Scientist: The target is cytidine deaminase from bacteria, and the binder is a nanobody, each numbered straight along its chain.
Target sequence: MLINDKVLLQMANDARKNAYCPYSKFPVGAALLCSDGAVFTGVNVENAVNGLSICAERTAIFKAISEGHHDFVKLAVSCASDACRPCGACRQVIFEHAPEIEILMGNPDGSFVRTTIRDLLPEAFERPG
Starting nanobody: QVQLQESGGGLEQPGGSLRLSCATSGVDASIYLTGWYRQAPGKQRELVATFVLDDEKLYADFVEGRFTISRDNAKNTVYLQMNGLRPEDTAVYYCHALLYRKGSGPYRPYWGQGTQVTVSS

Here is the predicted structure of the unmutated complex.
């Protein structure tokens, strides 16, 4: 039994208020729904060294994994852009841990575009074997 | 231990009214969501109405202004006033809460046992 898509996106939107983004000034929030109904949220946490910055999606996924959750069914992402899209690095991390996940890419008005990680990252890198 | 107990379901005629209540107990965390879902036979459970934190309310589009969510925090009770009932509102209505602890892991869902609402044509 799983929460509604609008609610999951609302959770992502509410979370982005906690973003640490002094360099980009572009807060992003994410909400990750697990198969047991648990939800982990994440926000972008920037660093002066750009390579050390962590996106909202990775923040949520890493929290979930560190607490022993591994079965992810849906991910909502909220920001000021239409169809708020994960970046390429985040797409690879999402694919690693949840290759069948649905993604809700939020619009500023609270609507969203639904997609899958396979659509966002076709022919994703996988190690042989 | 978190418990949600629904009451107020029953049989009603089209255009009629029912008021659902959900009493919560055993809550030792913060409430992020509290509200109502429903599940008709052969369908997936769907949102009807929910509070988000203290003041925000979200309603499903099919509610069309006919239902009103309210609560009495002193009694730890959430209500769903259902007016203008239609046969398609026939379903089991579940109380739902999503709880969290500040600075802690996940938001966790809790469900009541459900209460049957039947609207006969």
């Amino acid at each position: 039994m799983l929460i509604n898509d609008k609610v999951l996106l609302q959770m992502a939107n509410d979370a982005r208020k906690n973003a640490y983004c002094p360099y980009s000034k572009f807060p992003v929030g994410a909400a990750l729904l697990c198969s047991d109904g648990a939800v982990f949220t994440g926000v972008n946490v920037e660093n002066a060294v750009n390579g050390l910055s962590i996106c909202a999606e990775r923040t949520a996924i890493f929290k979930a994994i560190s607490e022993g959750h591994h079965d992810f069914v849906k991910l909502a992402v909220s920001c000021a852009s239409d169809a708020c899209r994960p970046c390429g690095a985040c797409r690879q991390v999402i694919f690693e841990h949840a290759p069948e996940i649905e993604i809700l890419m939020g619009n500023p008005d609270g609507s969203f575009v639904r997609t899958t990680i396979r659509d966002l990252l076709p022919e994703a890198f996988e190690r042989p074997g | 231990q978190v418990q949600l107990q629904e009451s107020g379901g029953g049989l009603e005629q089209p255009g009629g009214s029912l008021r659902l209540s959900c009493a919560t107990s055993g809550v030792d965390a913060s409430i992020y969501l509290t509200g109502w879902y429903r599940q008709a036979p052969g369908k997936q459970r769907e949102l009807v109405a929910t509070f988000v934190l203290d003041d925000e309310k979200l309603y499903a589009d099919f509610v069309e202004g006919r239902f009103t969510i309210s609560r009495d925090n002193a009694k730890n009770t959430v209500y769903l006033q259902m007016n203008g009932l239609r046969p398609e509102d026939t379903a089991v209505y579940y109380c739902h809460a999503l709880l969290y602890r500040k600075g802690s892991g996940p938001y966790r869902p809790y469900w009541g046992q459900g209460t049957q609402v039947t609207v006969s044509s």
Every structure and every binding outcome discussed here is inferred by computation; nothing has been measured. The first step is the double replacement Tyr107Asp/Arg108Thr, in the binder's CDR3. What does it do?

Colleague: It is predicted to diminish binding by a large margin, so the starting design stays the best design so far. There, binder Tyr107 packs against the target's Met11, Val39 and Thr41, and its backbone hydrogen-bonds with the backbone of Val39. Arg108 only grazes the target's His69. The variant has no reliably predicted pose, so its new contacts can't be read. A likely reason is that a small, charged aspartate replaces an aromatic ring on a largely nonpolar patch, but the two replacements can't be separated here.

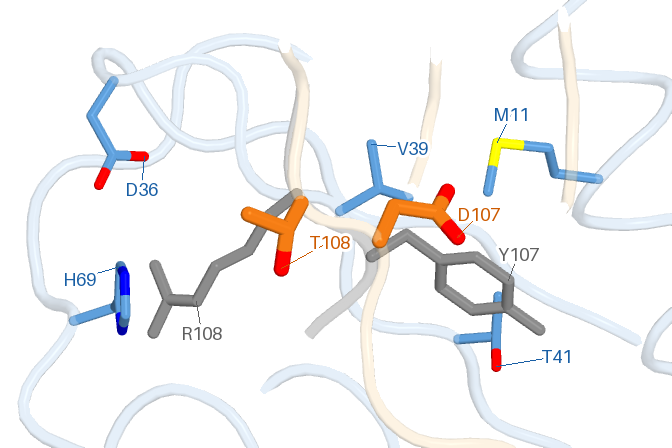
Tyr107Asp/Arg108Thr laid onto the earlier design's pose, with the old side chains gray, the new ones orange, and target residues Met11, Asp36, Val39, Thr41 and His69 blue. Dashes in these pictures mark polar contacts in a single prediction; only those that persist from model to model count as bonds in the text.

Scientist: Next is Gly105Arg, also in CDR3. How does arginine fare there?

Colleague: It is far inferior by the score, and glycine is kept. Gly105 makes only light contact with the target's Phe40 and Glu67. With arginine, the prediction no longer settles on a dependable pose. Arginine's positive charge could in principle suit Glu67, so the likelier problem is bulk: a long side chain where there was none.

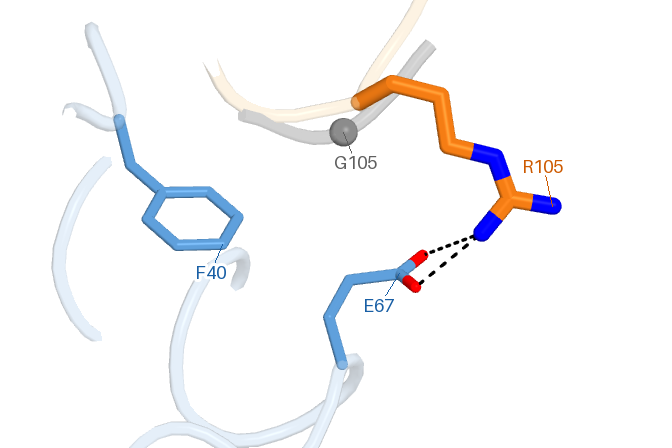
Gly105Arg, with target residues Phe40 and Glu67.

Scientist: The following step moves to CDR2, with Val52Ile. What changes?

Colleague: This one is predicted to boost binding, and Ile52 is carried forward. Val52 lies loosely beside the target's Gln10 and Asp14, whereas Ile52 packs firmly on Gln10. The replacement keeps the side chain nonpolar and makes it slightly larger, which probably lets it cover more of the target's helix.

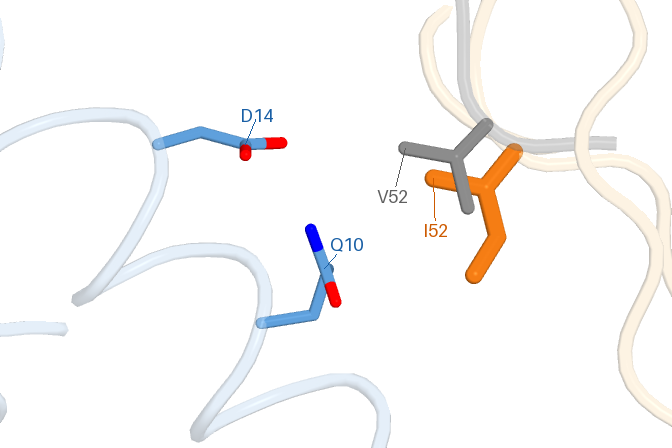
Val52Ile, with target residues Gln10 and Asp14.

Scientist: With Ile52 in place, the next step returns to position 107, this time with Tyr107Pro. Does proline work?

Colleague: No, binding is predicted to fall sharply, and Tyr107 stays. The tyrosine's packing on target residues Met11, Val39 and Thr41, and its backbone pairing with Val39, can't be traced in the variant, whose pose is unreliable. Proline has no aromatic ring and no backbone N-H, so it probably can't replace all that tyrosine offers.

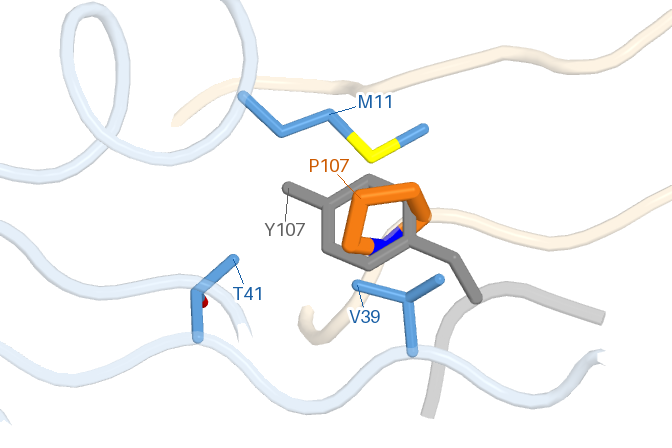
Tyr107Pro, with target residues Met11, Val39 and Thr41.

Scientist: Now a pair of aromatic side chains: Leu33Trp in CDR1 and Leu53Phe in CDR2. What is the result?

Colleague: Leu33Trp/Leu53Phe is inferior by the score and is not kept. On the target, position 33 shifts from Val7 to Met11, while position 53 goes from a light touch on Asp14 to packing on both Gln10 and Asp14. Binder residues Leu58 and Leu98 also gain packing, on Lys6 and Ile3 respectively. The contacts therefore look richer, and they don't explain the loss. Nor can the blame be divided between the two replacements.

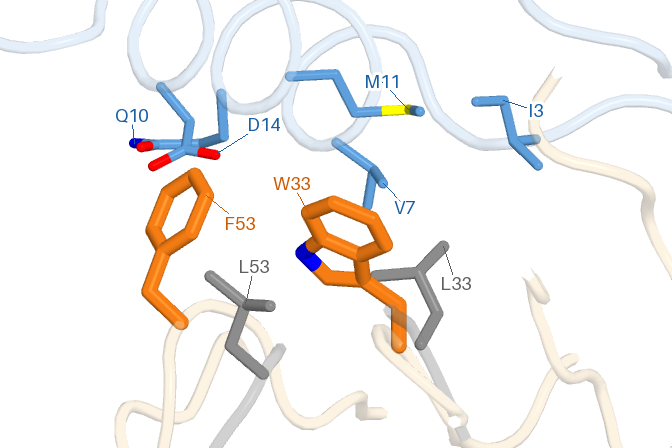
Leu33Trp/Leu53Phe, with target residues Ile3, Val7, Gln10, Met11 and Asp14.

Scientist: Leu58Asn, in CDR2, swaps a nonpolar side chain for a polar one. How does it compare?

Colleague: It is predicted to diminish binding, so Leu58 remains. The leucine lightly touches the target's Asn4, Lys6 and Val7; asparagine keeps only the light touch on Lys6. Binder Leu98 picks up packing on Ile3, evidently without making up the difference. Asparagine's polarity is probably a poorer match for Val7.

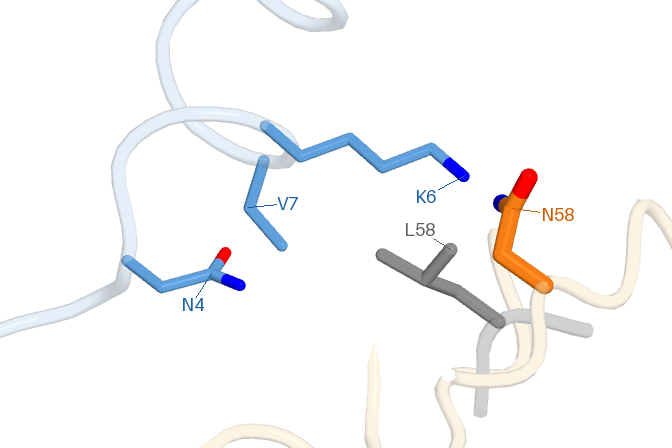
Leu58Asn, with target residues Asn4, Lys6 and Val7.

Scientist: Two CDR3 replacements come together next, Gly103Arg/Pro106Met. What do they do?

Colleague: The pair is superior by the score, and both replacements are carried forward. Met106 packs on the target's Ala38 and Phe40, just as Pro106 did. Arg103, like the glycine before it, has no steady contact with the target. Elsewhere, binder Tyr37 now packs on Ile3 and Ser104 on Glu67. Methionine is nonpolar and flexible, which plausibly suits the Ala38 and Phe40 surface, but nothing here shows how the gain divides between the two.

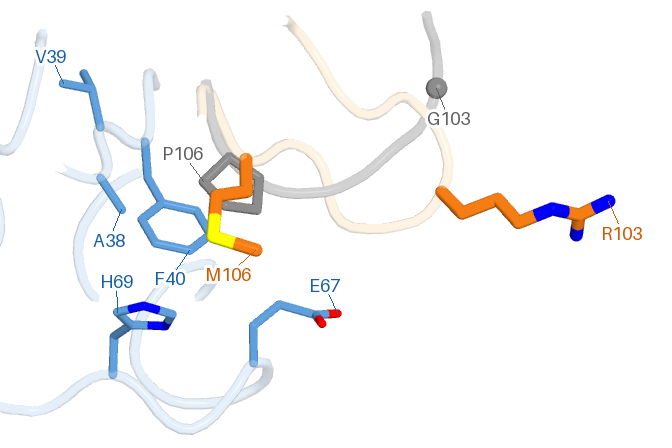
Gly103Arg/Pro106Met, with target residues Ala38, Val39, Phe40, Glu67 and His69.

Scientist: Ser104 now sits against the target's Glu67. What happens with Ser104Val?

Colleague: Binding is predicted to weaken, and serine stays. Val104 still packs on Glu67, but binder Met106 loses its packing on Ala38 and Trp111 loses Met1. Tyr37 gains packing on Leu2 and a hydrogen bond to that residue's backbone. A nonpolar side chain is probably a poorer partner than serine for the charged Glu67.

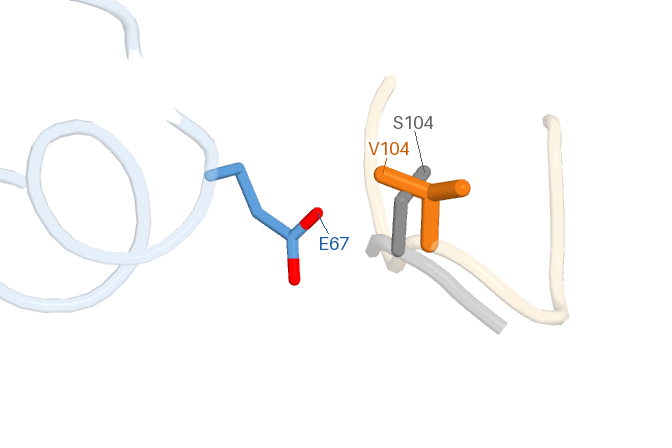
Ser104Val, with target residue Glu67.

Scientist: At the far end of CDR3, Pro109 packs on the target's Gly37. How does Pro109Leu score?

Colleague: It is inferior by the score, and proline is retained. Leu109 leaves Gly37 and packs on the target's Ile3 instead, while binder Tyr37 loses its own packing on Ile3. The larger leucine may be taking a place that Tyr37 had filled.

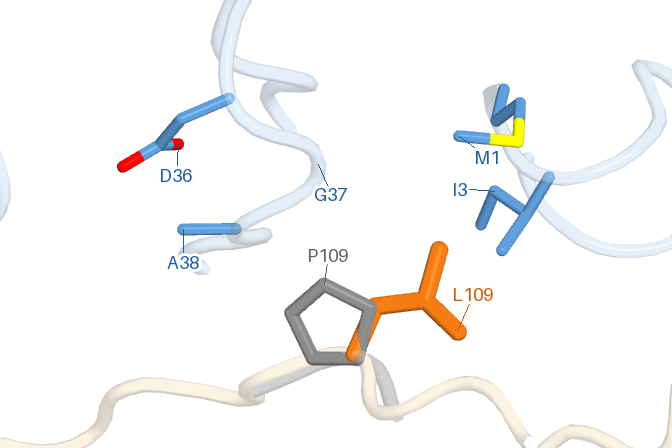
Pro109Leu, with target residues Met1, Ile3, Asp36, Gly37 and Ala38.

Scientist: The next step pairs CDR1 with CDR3: Tyr32Phe/Ser104Tyr. What is the outcome?

Colleague: The pair is predicted to diminish binding, and neither replacement is kept. Tyr32 packs on the target's Met11 and hydrogen-bonds to Asp14; Phe32 has no steady contact. Tyr104 only brushes Phe40 and Glu67, and Met106 no longer packs on Ala38. Binder Leu53 gains packing on Asp14, but binder Asp54 also comes near that residue, and their like charges should repel. This step alone can't say which replacement costs more.

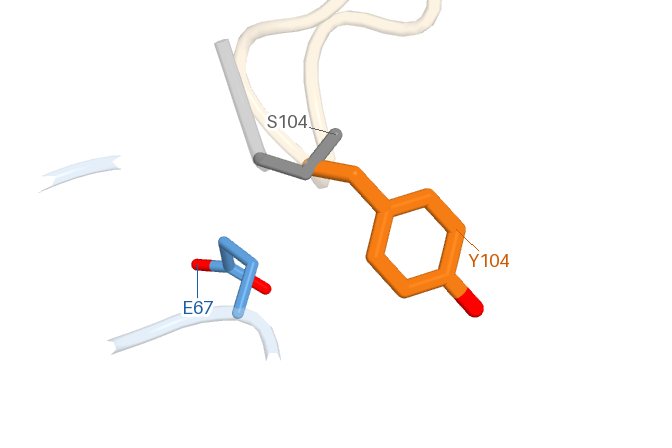
The Ser104Tyr part of Tyr32Phe/Ser104Tyr, with target residue Glu67.

Scientist: Back at position 109, what about an aromatic side chain, Pro109Phe?

Colleague: It also falls below the best design so far, which keeps its proline. Phe109 behaves much like leucine, trading the target's Gly37 for Ile3 as Tyr37 gives up packing on Ile3. Tyr37 gains a hydrogen bond to the backbone of Leu2, yet Ser104 loses Glu67. Again, a larger side chain at 109 seems to disturb its neighbours.

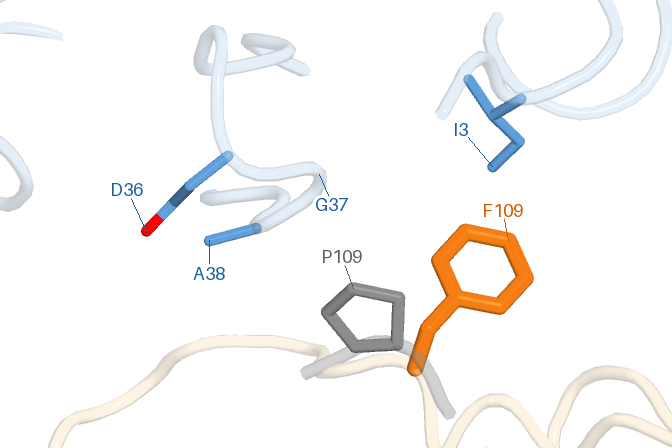
Pro109Phe, with target residues Ile3, Asp36, Gly37 and Ala38.

Scientist: Tyr32Ile removes both the ring and the hydroxyl from position 32. Does that matter?

Colleague: Hardly, according to the score: the variant is about level, and Tyr32 is kept. Ile32 loses the contacts with the target's Met11 and Asp14, and binder Tyr107 loses Thr41. In return, Leu53 packs on Asp14, Leu58 packs on Lys6, and binder Asp54 forms a salt bridge with the target's Lys17. These gains may offset the losses.

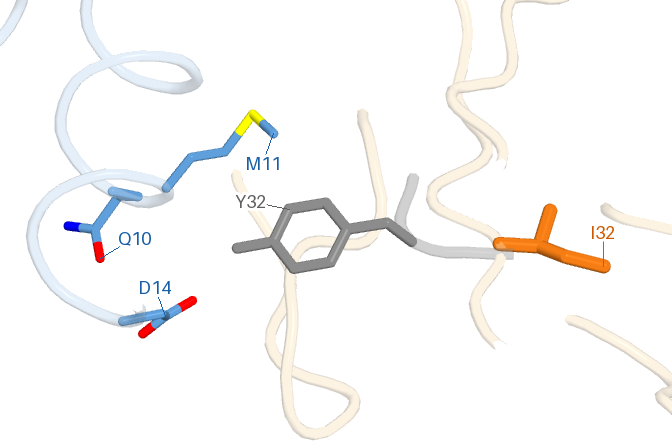
Tyr32Ile, with target residues Gln10, Met11 and Asp14.

Scientist: Ser104Ala is a smaller change at position 104. How does it do?

Colleague: It is inferior by the score, so serine holds its place. Ala104 only skims the target's Phe40 and Glu67, where serine packs on Glu67, and Met106 loses Ala38. Alanine is also small, so lost polarity is the likelier cause.

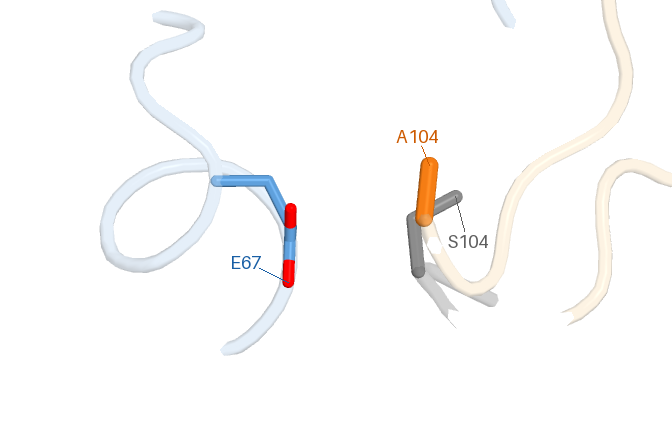
Ser104Ala, with target residue Glu67.

Scientist: Ser104Leu/Tyr107Phe tests a larger nonpolar side chain at 104 and takes the hydroxyl off 107. What follows?

Colleague: Binding is predicted to drop, and both original residues stay. Phe107 keeps every listed contact of Tyr107: packing on the target's Met11, Val39 and Thr41, plus the backbone pairing with Val39. Leu104, however, makes only slight contact with Phe40 and Glu67, and Met106 loses Ala38. The contacts point towards position 104, though the pair doesn't prove it.

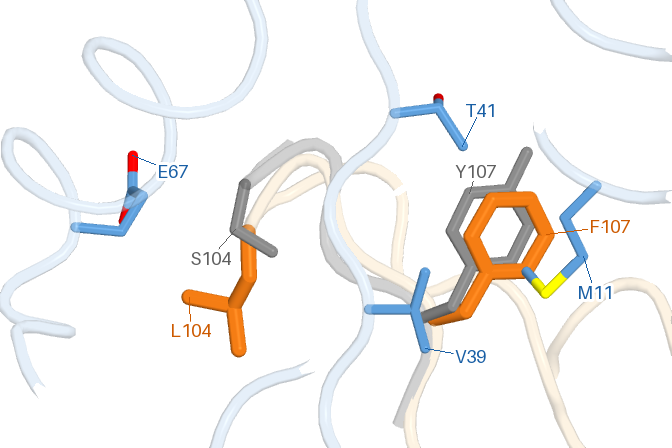
Ser104Leu/Tyr107Phe, with target residues Met11, Val39, Thr41 and Glu67.

Scientist: Tyr32Phe now appears alone, without a change at 104. Where does it land?

Colleague: It ranks about even with the best design so far, which is left unchanged. Phe32 loses steady contact with the target, including the hydrogen bond to Asp14. Binder Leu33 gains packing on Met11 and Leu53 on Asp14, while Asp54 again sits near the like-charged Asp14. The new packing may compensate. It also suggests that Ser104Tyr accounts for much of the earlier pair's loss, unless the two interact.

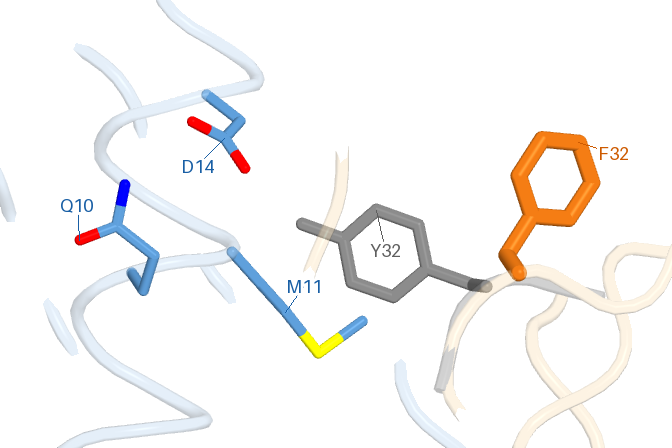
Tyr32Phe, with target residues Gln10, Met11 and Asp14.

Scientist: Pro109Tyr puts a ring with a hydroxyl at position 109. What is the prediction?

Colleague: A large loss of binding, so proline stays once more. Tyr109 packs on the target's Ile3 instead of Gly37, and Tyr37 loses Ile3. Binder Tyr32 gains packing on Asp14, and Arg108 gains a salt bridge with Asp36, but neither rescues the design. Bulk at 109 is again the probable problem; why tyrosine fares worse than phenylalanine isn't clear from the contacts.

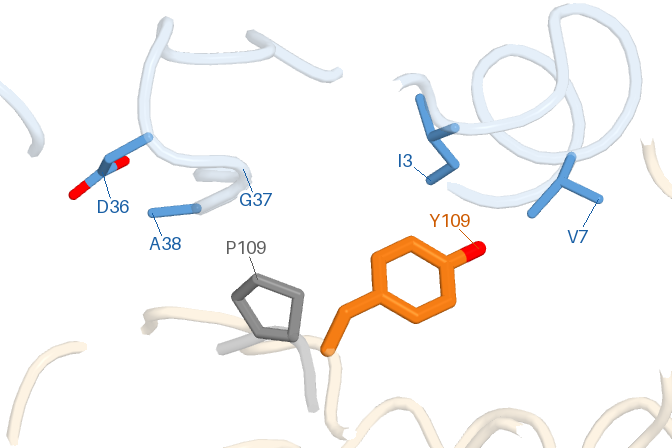
Pro109Tyr, with target residues Ile3, Val7, Asp36, Gly37 and Ala38.

Scientist: Leu53Gly strips the side chain from a CDR2 position that lightly touches the target's Asp14. What does that do?

Colleague: It is predicted to boost binding, and Gly53 is carried forward. The light contact with Asp14 disappears, while binder Ile52 gains packing on Val7 and Leu58 on Lys6. Leucine's nonpolar side chain is a poor match for a charged aspartate, so little of value is probably lost.

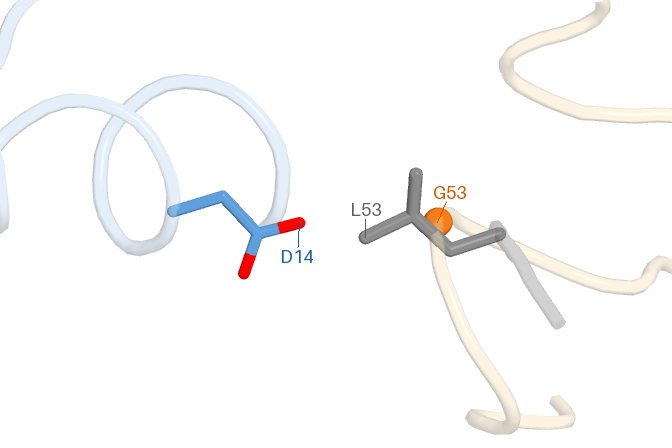
Leu53Gly, with target residue Asp14.

Scientist: With Gly53 in place, what does Leu33Met do in CDR1?

Colleague: It is far inferior by the score, and Leu33 stays. Met33 packs on the target's Val7, which leucine only touches. Around it, though, Tyr37 loses its hydrogen bond to the backbone of Asn4, Ile52 loses Val7 and Pro109 loses Ala38. Methionine's longer side chain may be unsettling those neighbours, though the contacts don't fully explain so large a drop.

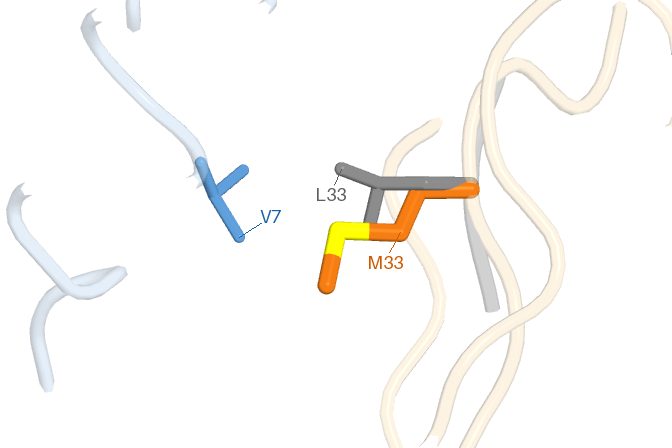
Leu33Met, with target residue Val7.

Scientist: Which design finishes best overall?

Colleague: The one carrying Val52Ile, Leu53Gly, Gly103Arg and Pro106Met. It is far superior to the starting design by the score, and its interface is predicted with confidence.
Final nanobody: QVQLQESGGGLEQPGGSLRLSCATSGVDASIYLTGWYRQAPGKQRELVATFIGDDEKLYADFVEGRFTISRDNAKNTVYLQMNGLRPEDTAVYYCHALLYRKRSGMYRPYWGQGTQVTVSS

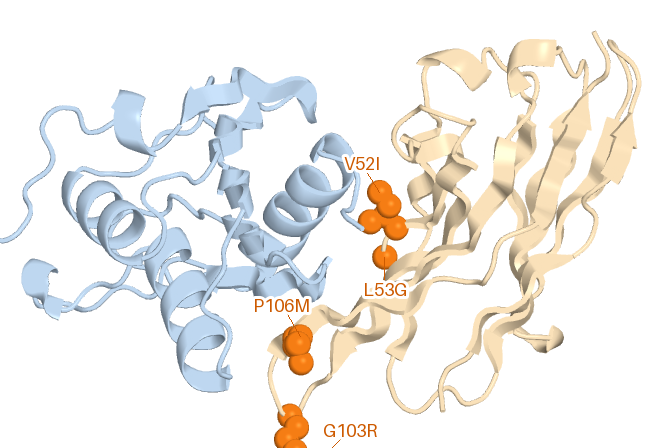
The whole final complex, with the target pale blue, the binder pale orange, and the side chains that differ from the start shown as orange spheres.

Scientist: So what does this target want from a binder?

Colleague: The predictions favor a mostly nonpolar surface with a few well-placed polar groups. In CDR3, Tyr107 is central: an aromatic side chain covers the target's Met11, Val39 and Thr41 while the backbone pairs with Val39. Proline there is strongly disfavored, and aspartate failed badly in a pair. Phenylalanine keeps the contacts but was never tested alone.

Beside it, position 104 favors serine against Glu67; valine and alanine both lose ground, as do the pairs containing leucine or tyrosine. Position 106 accepts nonpolar proline or methionine against Ala38 and Phe40, though methionine's benefit can't be separated from that of Arg103. Positions 105 and 109 call for restraint: arginine is disfavored at 105, and leucine, phenylalanine and tyrosine all are at 109, where compact proline sits against Gly37 and Ala38.

In CDR2, isoleucine at 52 suits Val7 and Gln10, leucine at 58 suits Lys6 and Val7 better than asparagine does, and glycine at 53 is better than leucine beside Asp14. In CDR1, keep Leu33, since methionine is strongly disfavored. Position 32 is forgiving: its tyrosine contacts Met11 and Asp14, yet phenylalanine and isoleucine score about the same.

Framework residues Tyr37, Arg45, Leu47 and Trp111 contact the target's first four residues, but none was varied, so their importance remains open. The broader lesson is to judge a replacement by what its neighbours lose as well as by what it touches.